The starting design was a nanobody modelled against a Halobacterium protein of the polyketide cyclase / dehydrase and lipid transport family, possibly just one domain of it.

Target sequence: MRDVERTRRVRGTPAEVLRLLSPTTVVDWEGSFDVFDVDADGDDTVVTAGGTGVKLRLRFVELDDGYRYEQVGGGGPFEEMTTRLRVTAEDEGARVTAASSVAFGSPVPFADRVAAWKRGGELDRLLDRIDAET

Starting nanobody: QVQLVETGGGLVQPGGSLRLSCTASGFDFSNQVMTWYRQAPGKQRELVAVIDATGSDTNYTDSVRGRFTISRDNTKNMVYLQMNSLKPEDTAVYYCNVFATSSWGQGTQVTVSS

Structure prediction before any mutation:
């Protein structure tokens, strides 16, 4: 299990940033997968996404200041992945923090390091796009 | 559809060199972490090398570090594995792939034997 965190100061207010974000835009802006379907599961949203021969499901919990989401079911790119996406006020704008925990499910430390590296790139792309849109 | 075609394998003596190539299609290659795996008879498939989307960061399993070099050409949608100082324990079918995917090509056989 490896932890990955990225943070970015953006010009938009927290409300402006939160209006850009949805389970769909988060998956799209991370840049690894295409969204196939979006379903309700009680108050949660389940996104089915895929590409490159991989199909995954992500459960999103909407919070006052962003999202918590995790890979659910089998067949995804990770054994485990959870992410907290948080938008807080900072000066005249906002700070966006994305923190993930990932495991690839291989006993060798090399595979978990690569999984963390892949996840870091996804979070960088998400935050880059949020920055560009504000 | 994702397609991965590995070439460049063959029979080589210990201490020799081979260069493997992988042609990829059916996905946005320039956004993906690419990998080489290998599978020896009766063993699990193991990760050998990985390269980030831009080609600037690489990593290797310890048994090949310093001997193998992964590289990519995003204009041709190709990934390479330069294998130097080959040992009999490097004998395996080698596969390229998108990291953490279930789509596999046929691979290319590398045999290191005197």

Residues are numbered sequentially along each chain, not by an antibody scheme. The binder's CDR2 and framework L47 lay against a helical stretch of the target carrying F110, V114 and W117. In CDR3, F99 and A100 reached the target's P77, F104, V114, A115 and K118, while T101 and S102 hydrogen-bonded to the backbone of its T52–G53 loop. Nothing was measured in a lab; every structure and outcome here was computed.

We began with D52R in CDR2, and this binder was predicted to bind more tightly. The aspartate had only grazed the target's W117, whereas arginine lay against it and hydrogen-bonded to its backbone. A long side chain with a donor at its tip seemed to suit that spot. The binder's V33 and D57 also gained contacts with the tryptophan, and this became the parent sequence, the base for further mutations.

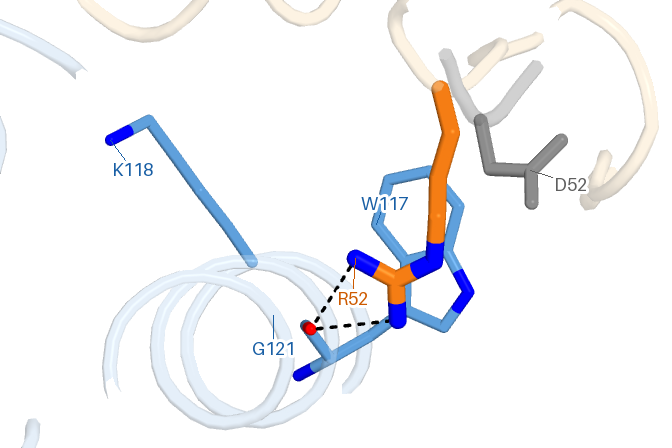
D52R near the target's W117, K118 and G121, with the old side chain gray, the new one orange and target residues blue. Dashes in these pictures mark polar contacts in a single prediction; only those that persist from model to model count as bonds in the text.

Once N59I and A100W were made, the binder was expected to grip about as tightly as the parent sequence. Isoleucine kept the target's F110 and added W117, and tryptophan extended CDR3's reach at position 100 from P77 to the target's F33, F104 and K118. But the binder's V98 and F99 each lost a contact, perhaps offsetting the gains. Neither mutation was kept.

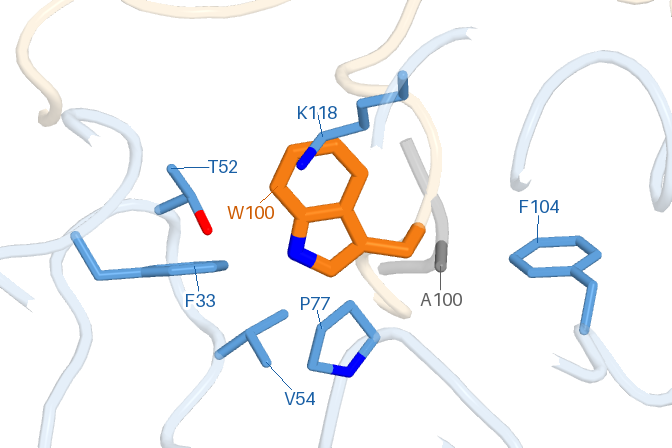
A100W with the target's F33, T52, V54, P77, F104 and K118.

With N31S in CDR1 and R52V in CDR2, binding was likely to be far poorer. The binder's N31 and R52 had hydrogen-bonded to the target's backbone at G31 and W117, respectively. Shorter side chains might have broken either link, but no reliable pose emerged to show it.

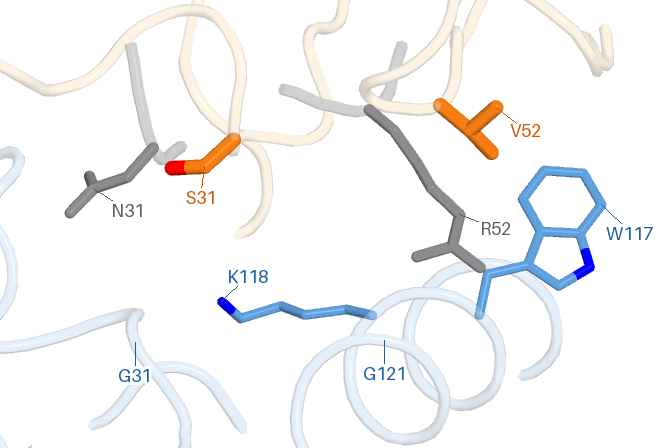
R52V and N31S with the target's G31, W117, K118 and G121.

For G26D, D28E and T101A, the prediction was binding much like that of the parent sequence, which stayed in place. These binder positions touched the target's G51–V54 stretch lightly or not at all, both before and after, so there was probably little to lose.

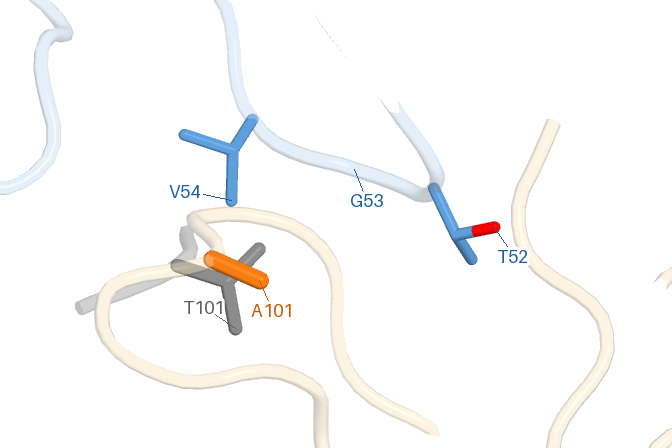
T101A beside the target's T52, G53 and V54.

Once A100M was made, the modelled grip was looser. Alanine had rested against the target's P77. The methionine variant could not be placed with confidence, so contacts offered no explanation.

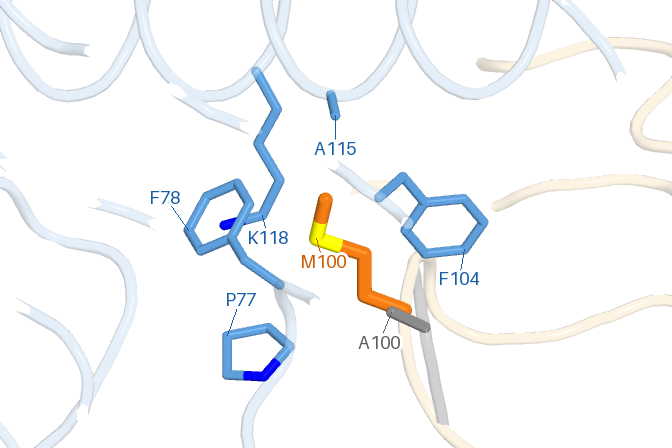
A100M with the target's P77, F78, F104, A115 and K118.

With V50Y and I51F in CDR2, binding was expected to be much poorer. The binder's V50 had sat against the target's V114 and W117, and I51 had just brushed W117. Two aromatic rings may have been too bulky there, though the pose was uncertain and neither was tested alone.

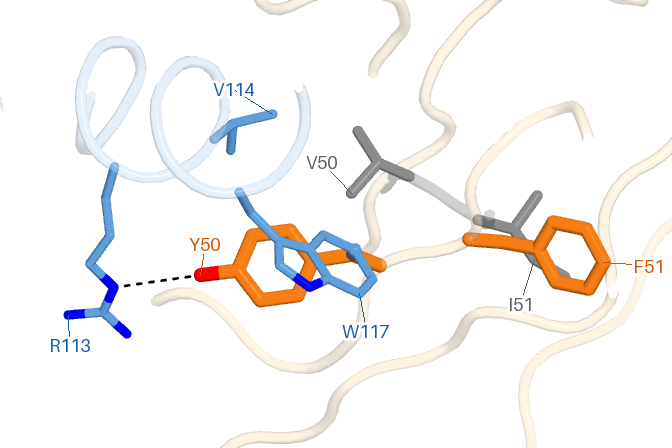
V50Y and I51F near the target's R113, V114 and W117.

As for R52K, the binder was predicted to bind more loosely, and its placement became unreliable. Lysine kept the charge, so charge alone seemed insufficient. Arginine's flat guanidinium group may have been better at lying against the target's W117 while reaching its backbone.

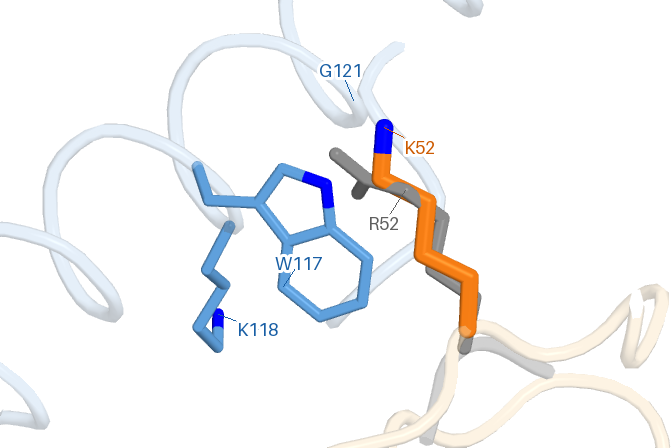
R52K beside the target's W117, K118 and G121.

Once A53P was made in CDR2, the binder was expected to grip more tightly, and this became the parent sequence. Alanine had made no lasting contact, and proline merely skimmed the target's R125, hardly enough to explain the gain. Proline restricts the backbone, so it may have steadied the loop carrying the binder's R52.

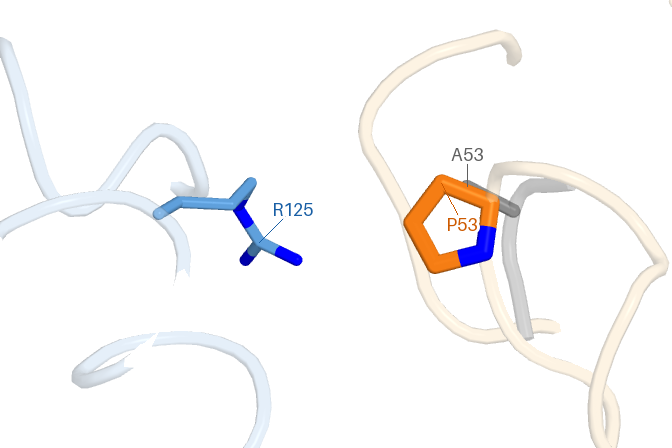
A53P with the target's R125.

With D57R, also in CDR2, predicted binding was far poorer. The aspartate had both touched and hydrogen-bonded to the target's W117. Losing that bond may have mattered in this parent sequence, but the variant had no dependable pose.

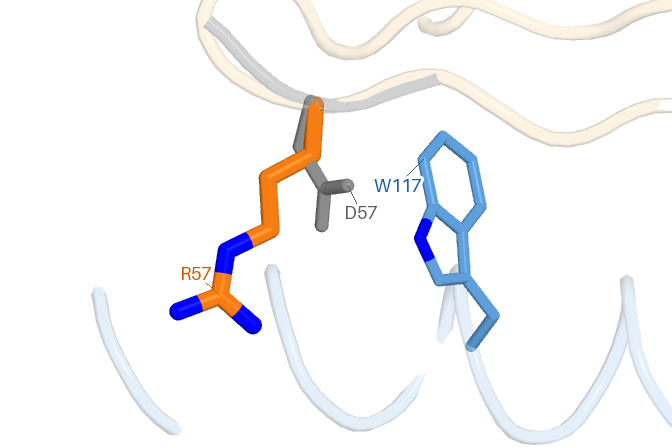
D57R near the target's W117, with the variant laid onto the earlier design's pose.

We then returned to A100M, now alongside P53, and the binder was predicted to bind much more loosely. Methionine reached beyond the target's P77 to F78, F104, A115 and K118. Meanwhile the binder's N31 and D57 lost their hydrogen bonds and F99 lost the target's F78, suggesting that filling this space disturbed the fit elsewhere.

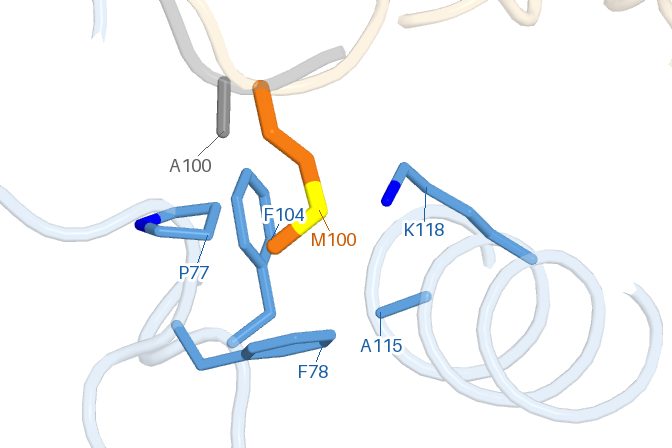
A100M among the target's P77, F78, F104, A115 and K118.

Once D57R, A100M and T101S were made together, the modelled grip was tighter, and all three entered the parent sequence. The pose shifted. R57 gave up the aspartate's hold on the target's W117, which the binder's P53 now touched, and M100 made the same broad contacts as in the previous trial. Where T101 had only brushed the target, serine nestled against G53 and hydrogen-bonded to its backbone, as did the binder's S102.

Two of these mutations had each been predicted to hurt alone. The new pose may have accommodated them, but serine was never tested separately, so the credit belonged to the combination.

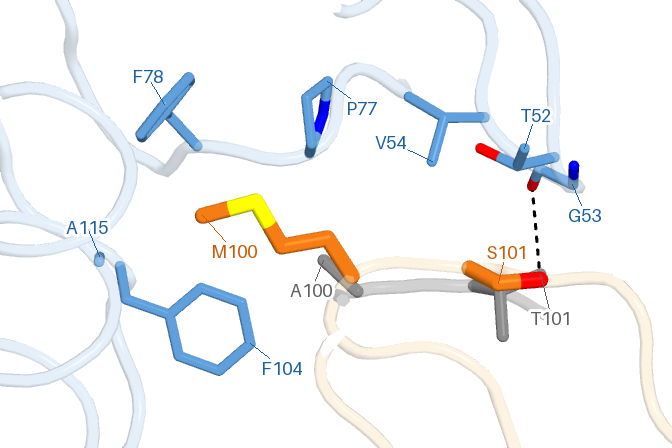
A100M and T101S with the target's T52, G53, V54, P77, F78, F104 and A115.

With R52T, binding was likely to be far poorer, and no convincing pose remained. Arginine had still been lying against the target's W117 after the shift, and threonine was probably too short to replace it.

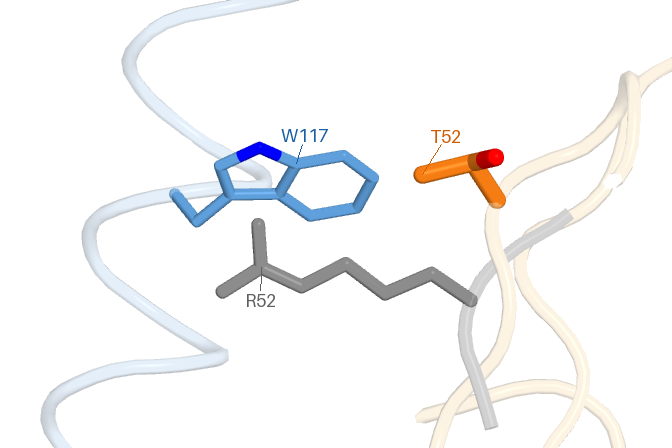
R52T beside the target's W117.

For N31D and V33I in CDR1, the prediction was tighter binding, and both were carried forward. Binder position 31 made no stable contact before or after. Valine had touched only the target's W117, while isoleucine, one carbon larger, also reached V114 and K118. That fuller packing was a plausible cause, although the mutations were not separated.

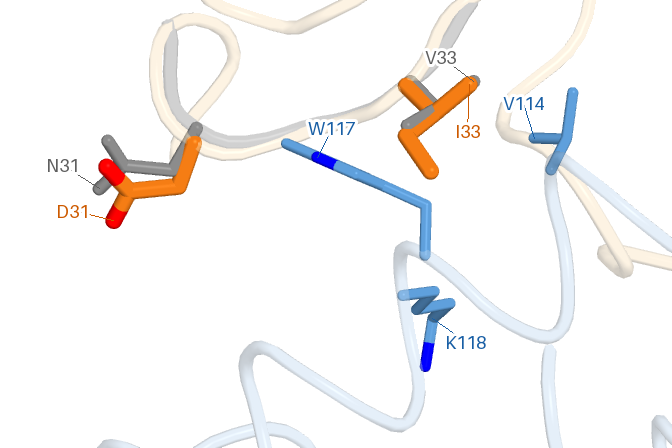
V33I and N31D with the target's V114, W117 and K118.

Once R52K and P53A were made, the binder was expected to grip far more loosely. Lysine still met the target's W117, but alanine lost proline's contact with it, and the binder's S101 moved its hydrogen bond from the target's G53 to T52. The result agreed with the earlier single mutations favoring arginine and proline.

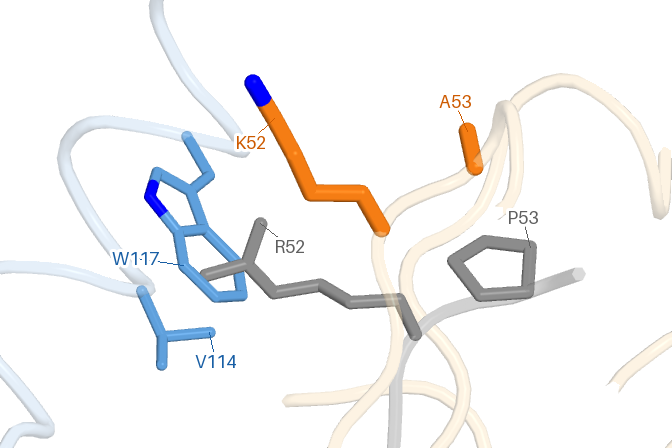
R52K and P53A near the target's V114 and W117.

With F99L in CDR3, predicted binding was much poorer. Phenylalanine had sat among the target's F104, V114 and A115, and the leucine variant found no trustworthy pose. Since leucine is also hydrophobic, the ring's size and flat shape probably mattered.

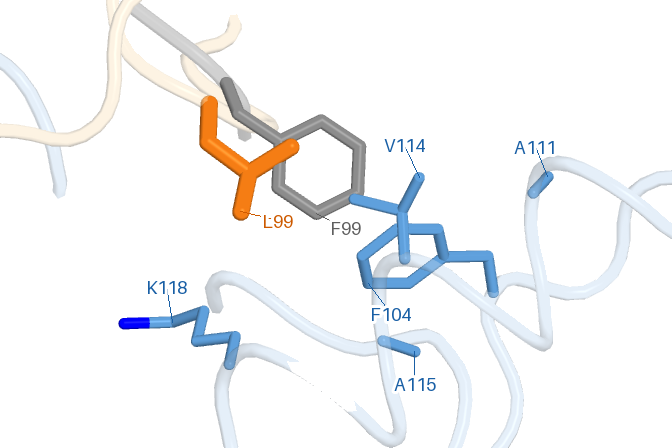
F99L with the target's F104, A111, V114, A115 and K118.

As for N59D and M100L, this binder was predicted to bind far more loosely. Aspartate kept the target's F110 and added W117 and a salt bridge to R113, but the binder's R65 also came near R113, a like charge. Leucine kept methionine's contacts except the target's A115. The binder's P53 lost W117, and S101 lost its bond to G53. The salt bridge apparently could not make up for these changes, though neither mutation could be blamed alone.

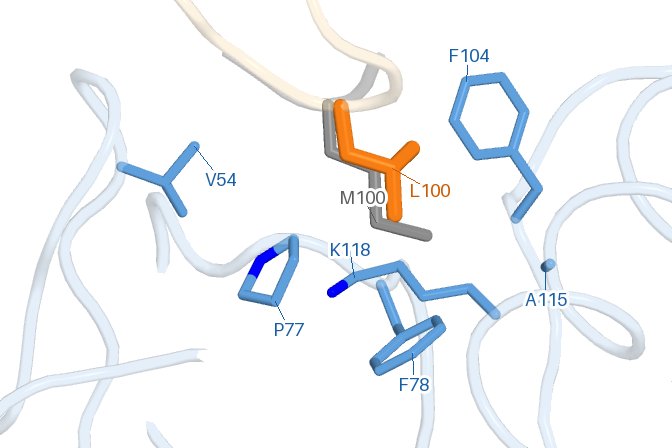
M100L with the target's V54, P77, F78, F104, A115 and K118.

The best design overall carried N31D, V33I, D52R, A53P, D57R, A100M and T101S. It was predicted to bind far better than the start, with a confidently modelled interface.

Final nanobody: QVQLVETGGGLVQPGGSLRLSCTASGFDFSDQIMTWYRQAPGKQRELVAVIRPTGSRTNYTDSVRGRFTISRDNTKNMVYLQMNSLKPEDTAVYYCNVFMSSSWGQGTQVTVSS

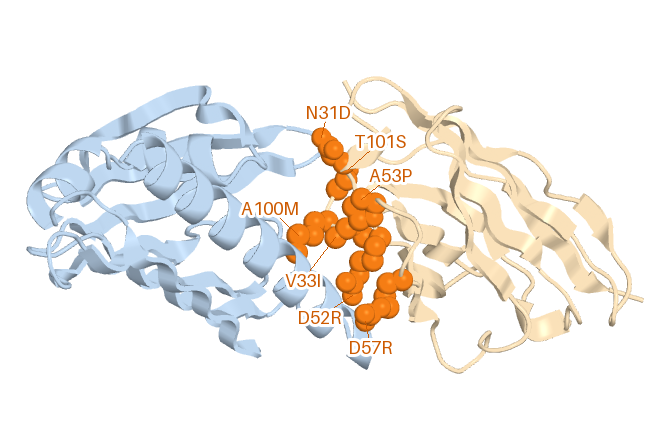
The final complex, with the target pale blue, the binder pale orange and side chains that differ from the start as orange spheres.

So what did this target want? The predictions favored close packing along its helical face. Around the target's W117, that meant binder arginine at 52, proline at 53 and, less certainly, isoleucine at 33, with compact, hydrophobic L47 and V50 covering the target's F110. In CDR3, they favored aromatic F99 against the target's F104, V114 and A115, flexible M100 reaching its P77 and F78, and small S101 and S102 bonding to its G53 backbone. Methionine at 100 was favored only in company with R57 and S101.

The predictions argued against replacing the binder's R52, even with lysine, trading F99 for leucine, putting aromatics at both 50 and 51, or pairing D59 with L100. Extra contacts at one position were no guarantee of better predicted binding when the rest of the interface gave way.